The target is shikimate kinase from Bacillaceae.

Target sequence: MTKNETVYLTGFMGAGKTTSGKLLAEKLNISFKDLDVLIQEQTGKTIPDIFAEEGEKGFREREYEALKMVSGSEAVVATGGGIVETPEARDLLSKSCCFYLSVPFEELFERIEGDETRPIALLEKPKLQKRYEKRLPFYESCGKTIDCASLTPDQLSEELVKILQDARSSCGK

Starting binder: QKEKYKALVRRLIRELIKAAKRYGYDTDSFRKLQERMIEEAKDEESYDDFLETFYYIRYRIREKKKDKEEPKDKPEKKKQ

Every structure and binding outcome here comes from computation rather than experiment.

## Design 1: L51V

Variant L51V is predicted to enhance affinity. In the binder's third helix, valine rests against the target's Glu124 and Lys127, just as leucine did. The gains lie nearby: binder Tyr55 now reaches target Phe109, and binder Tyr59 reaches Met13 and Ile112. The shorter side chain may let the helix settle against this hydrophobic patch. This design becomes the parent.

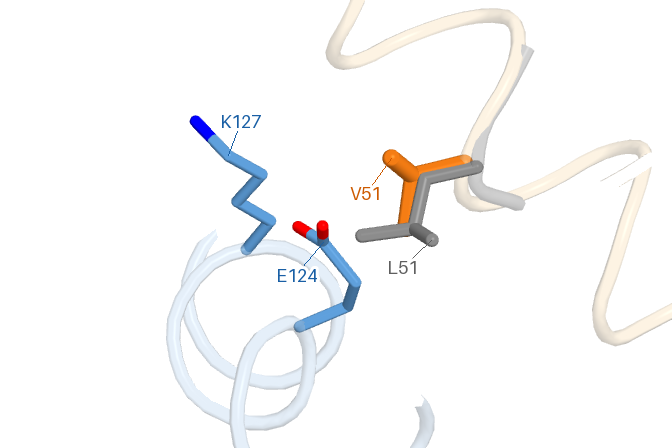
L51V beside target Glu124 and Lys127, with the old side chain gray, the new one orange and target residues blue. In every panel, a dashed line is a polar contact in that particular model; only those that persist from model to model count as bonds in the text.

## Design 2: A19L

With A19L, the modelled complex is about as stable as before. Neither side chain at this first-helix position makes lasting contact with the target, so the added bulk seems to have nothing to engage. The parent keeps Ala19.

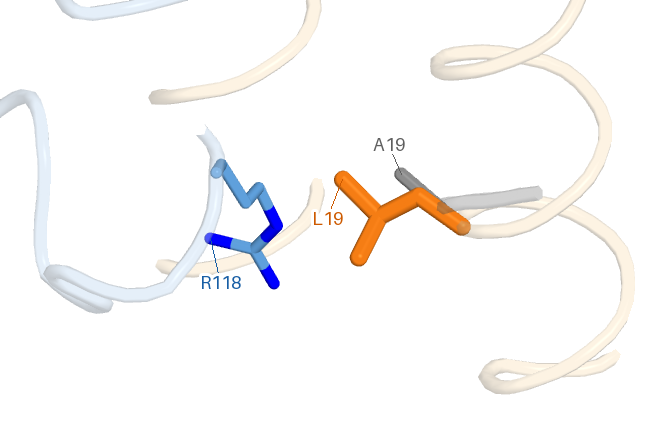
A19L with target Arg118.

## Design 3: L12A

With L12A, the binder is predicted to bind less tightly. Leu12, in the first helix, lies against target Ile120, which alanine only grazes, and neighbouring binder Arg11 loses its contact with Ile120 too. Uncovering that hydrophobic side chain is the likely cost, and Leu12 stays.

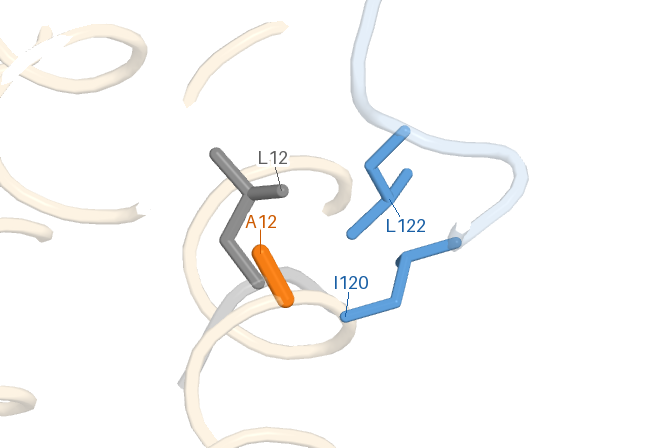
L12A with target Ile120 and Leu122.

## Design 4: Y59F

Y59F leaves computed affinity essentially level with the parent's. In the third helix, phenylalanine covers the same target residues as tyrosine: Met13, Gly14 and Ile112. The ring appears to do the work, with little help from the hydroxyl. The mutation is not carried forward.

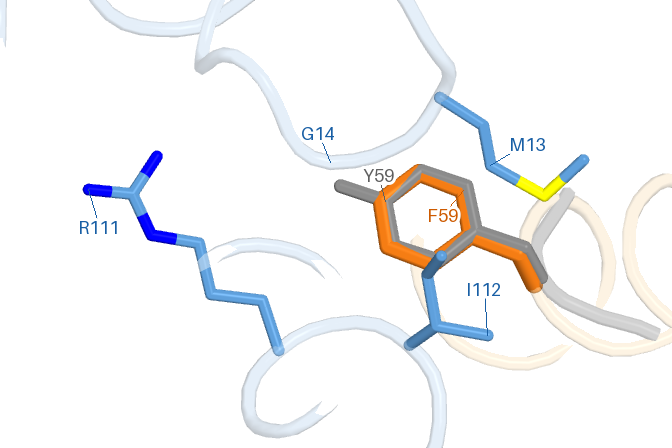
Y59F with target Met13, Gly14, Arg111 and Ile112.

## Design 5: R11M

Variant R11M is predicted to preserve affinity. Methionine leans on target Ile120 much as arginine did, suggesting that this first-helix position contributes through its aliphatic stretch and needs no charge. The parent is unchanged.

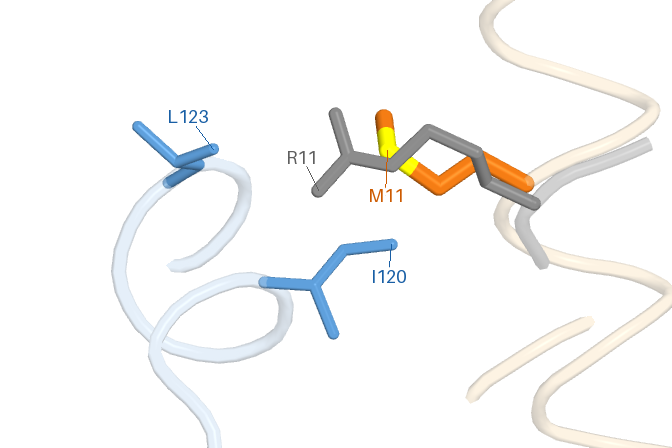
R11M with target Ile120 and Leu123.

## Design 6: L33F/Y47R/D48W

If the binder acquires L33F/Y47R/D48W, the complex is expected to be far less stable. Phe33, in the second helix, keeps leucine's contacts with target Phe51 and Ala52, but the start of the third helix changes considerably. Tyr47 hydrogen-bonded to target Glu124 and lay against Lys127, whereas arginine holds neither. Trp48 touches target Lys127 and Arg131 but cannot replace aspartate's salt bridge to Lys127, and binder Glu44 loses its bridge to that lysine as well.

Removing an acid and adding a base beside this positive patch plausibly hurts, though the mutations are not separated here. None is kept.

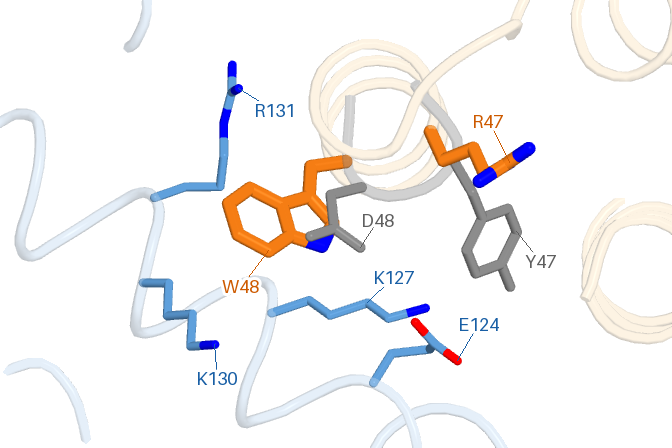
D48W and Y47R with target Glu124, Lys127, Lys130 and Arg131.

## Design 7: R36Q

With R36Q, the binder is predicted to hold the target less tightly. From the second helix, Arg36 hydrogen-bonds to the backbone of target Ala52 and Glu53 and lies along Glu54 and Gly55. Glutamine only brushes this stretch. The target's helix ends here, and its exposed carbonyls probably suit a long, positively charged donor. Arg36 stays.

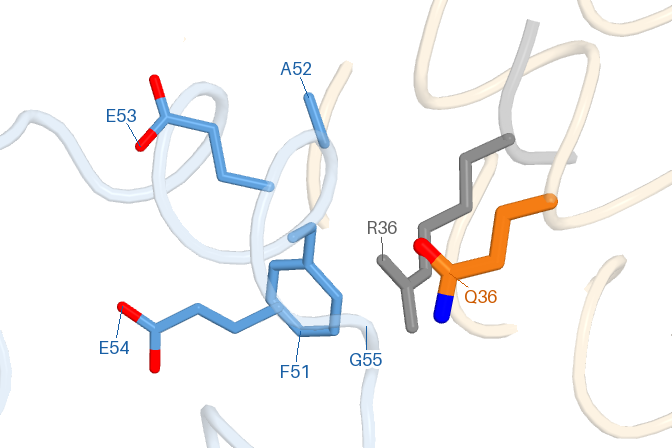
R36Q with target residues Phe51 through Gly55.

## Design 8: Y55N

Y55N lowers predicted affinity relative to the parent. Tyr55, midway along the third helix, nestles among target Met13, Phe109, Ile112, Ala121, Glu124 and Leu128, and hydrogen-bonds to the Ala121 backbone. Asparagine reaches only Met13, Ile112 and Leu128. A small polar group probably fills this largely hydrophobic pocket poorly, and the parent keeps its ring.

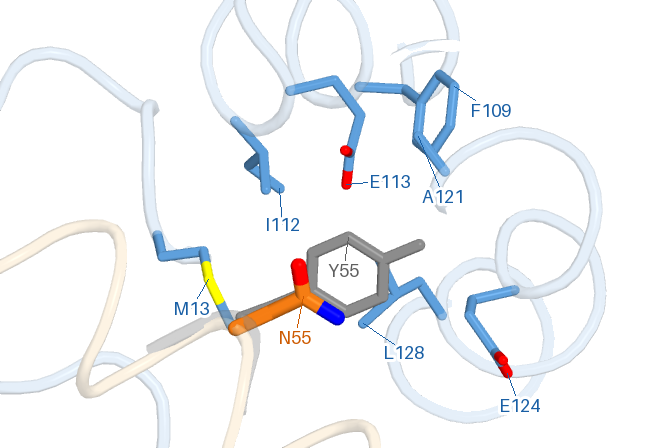
Y55N with target residues including Met13, Phe109, Ile112, Ala121 and Leu128.

## Design 9: R58H

Variant R58H is predicted to reduce affinity. Arg58, in the third helix, forms a salt bridge with target Glu113 and a hydrogen bond with Thr117. Histidine, shorter and mostly neutral, makes neither and only skims Glu116. Binder Tyr55 and Tyr59 also lose some hydrophobic contact, so the arginine may help seat the helix. It is retained.

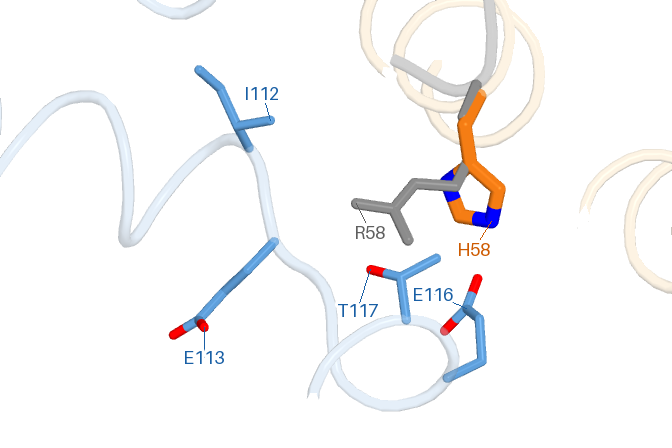
R58H with target Ile112, Glu113, Glu116 and Thr117.

## Design 10: L33F

With L33F alone, the modelled complex is about as stable as the parent's. Phenylalanine still meets target Phe51 but leaves Ala52, and binder Arg36 slips off target Glu54 and Gly55. The ring is tolerated without benefit, which points to Y47R, D48W or the combination as the source of the large drop in design 6. Leu33 stays.

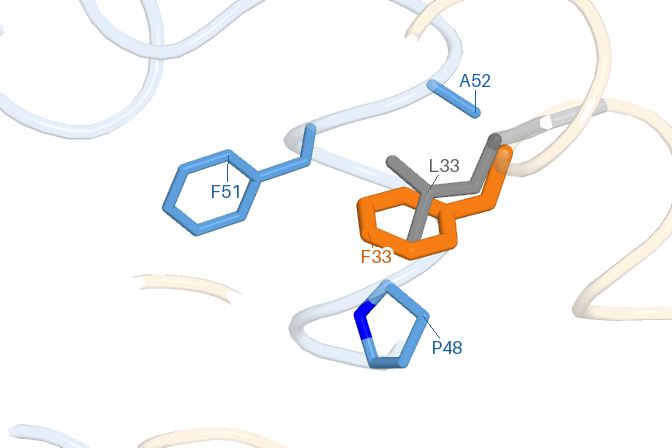
L33F with target Pro48, Phe51 and Ala52.

## Design 11: V51G/Y59S/E63H

With V51G/Y59S/E63H, the binder is predicted to bind far less tightly. It cannot be placed reliably on the target, so only the parent's contacts can guide us. Glycine removes the side chain facing target Glu124 and Lys127 and may destabilize the third helix. Serine removes the ring over target Met13, Gly14 and Ile112, while histidine replaces a glutamate that only grazed Thr18. Lost packing is a reasonable suspect, but no single mutation can be blamed, and all are dropped.

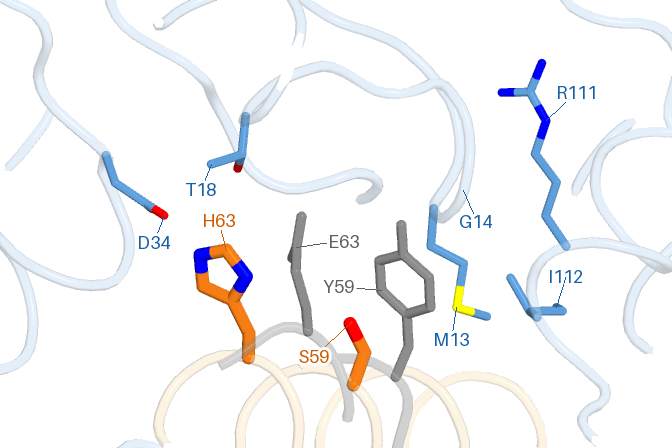
Y59S and E63H with target residues including Met13, Gly14, Thr18 and Ile112.

## Design 12: Y23F

Y23F neither raises nor lowers computed affinity appreciably. Tyr23, in the first helix, has only a glancing contact with target Glu116, and phenylalanine has none that persists. Binder Arg22 also loses its salt bridge to Glu116, so this edge of the interface seems to matter little. The parent stands.

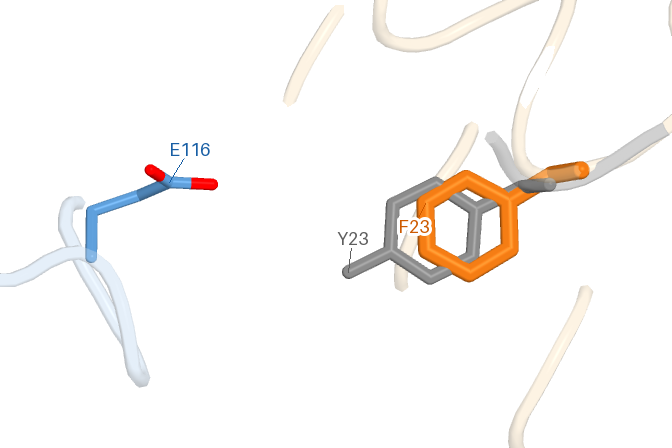
Y23F with target Glu116.

## Design 13: R62Q

Variant R62Q is predicted to leave affinity about where it was. Arg62, in the third helix, hydrogen-bonds to the backbone of target Ile112 and Glu113 and pairs with Glu116, while glutamine makes only faint contact with them. The contacts do not explain why that loss costs so little. The mutation is not adopted.

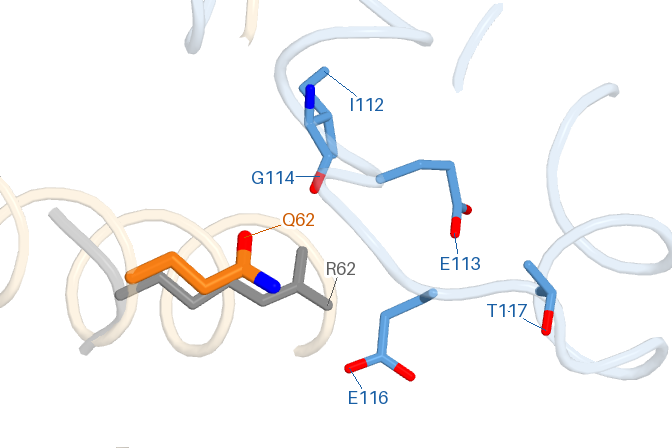
R62Q with target Ile112, Glu113, Gly114, Glu116 and Thr117.

## Design 14: E15Q/R36L/V51I

Given E15Q/R36L/V51I, the complex is expected to be less stable. Binder position 15, in the first helix, stays marginal near target Ile120, and Ile51 keeps valine's contacts with target Glu124 and Lys127. Leu36, however, cannot donate arginine's hydrogen bonds to the backbone of target Ala52 and Glu53. That echoes R36Q and makes R36L the likeliest cause, although it is not isolated. The parent still carries only L51V.

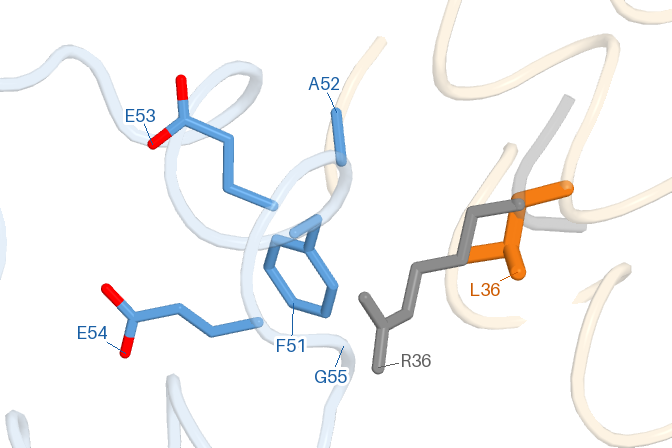
R36L with target residues Phe51 through Gly55.

## Design 15: T53I

With T53I, the binder is predicted to bind more tightly. Both side chains sit against target Phe51 from the third helix, but isoleucine offers the ring a larger, wholly nonpolar surface and suits a helix better. Either property could account for the gain. Elsewhere, binder Arg58 gains contact with target Glu116, while binder Tyr55 loses its hydrogen bond to target Ala121. L51V/T53I becomes the parent.

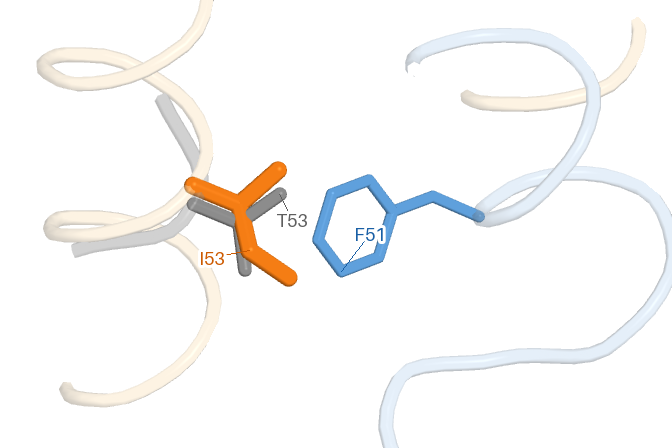
T53I with target Phe51.

## Design 16: E52D/Y55F/R62K

E52D/Y55F/R62K raises predicted affinity over the parent's. All three mutations lie in the third helix. Asp52 keeps the salt bridge to target Arg135, leaves Leu128, and rests against Arg131 without glutamate's bridge to it. Phe55 stays in the pocket formed by target Met13, Phe109 and Leu128, exchanging contact with Ile112 for Ala121. Lys62 keeps hydrogen bonds to the backbone of target Ile112 and Glu113 but not Arg111.

A less polar ring may suit the pocket, but the contacts show no clear cause and the credit belongs to the set. All three are carried forward.

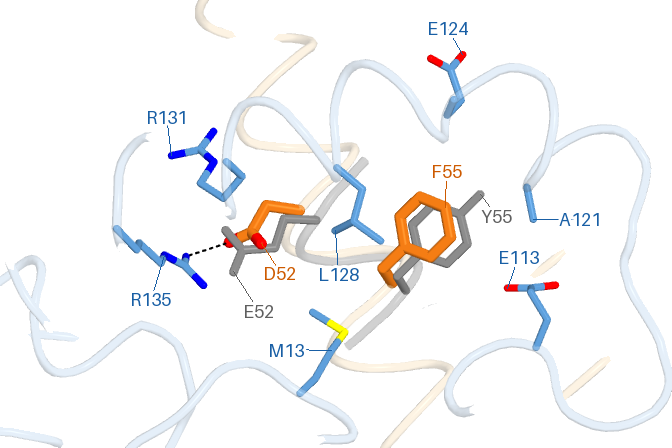
Y55F and E52D with target residues including Met13, Ala121, Leu128, Arg131 and Arg135.

## The best design

The best design is L51V/E52D/T53I/Y55F/R62K. It has a confidently modelled interface and is predicted to bind far better than the starting binder.

Its sequence: QKEKYKALVRRLIRELIKAAKRYGYDTDSFRKLQERMIEEAKDEESYDDFVDIFFYIRYRIKEKKKDKEEPKDKPEKKKQ

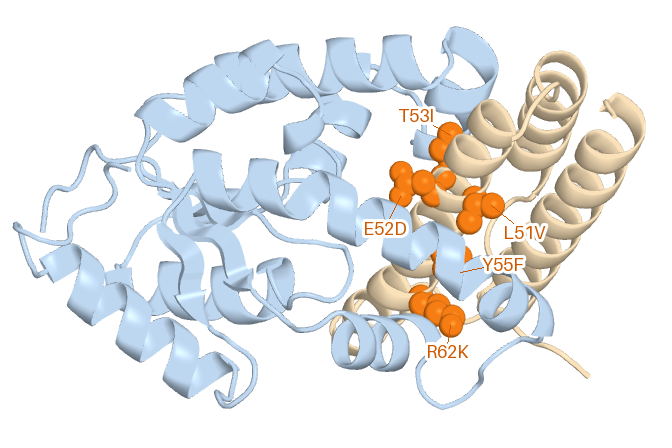
The whole final complex, with the target pale blue, the binder pale orange and side chains that differ from the start as orange spheres.

## What this target wants

The predictions favor a binder whose third helix supplies a hydrophobic core: an aromatic ring at 55 for the pocket of target Met13, Phe109 and Leu128, either tyrosine or phenylalanine at 59, a compact valine at 51, and isoleucine at 53 against target Phe51. From the first helix, Leu12 should cover target Ile120.

Around that core, they favor arginine at binder position 36 for the backbone of target Ala52 and Glu53, and at 58 for target Glu113. Tyr47 and the acids at 44, 48, 49 and 52 complement the target's basic stretch from Lys127 to Arg135, though none was tested alone. Binder positions 11, 19, 23, 33 and 62 tolerate the substitutions tried.

The predictions argue against shrinking Leu12 or the ring at 55, and against replacing Arg36 or Arg58 with shorter, neutral residues. On the weaker evidence of combined mutations, they also disfavor stripping the side chains at 51 and 59 or making the binder more positive opposite target Lys127.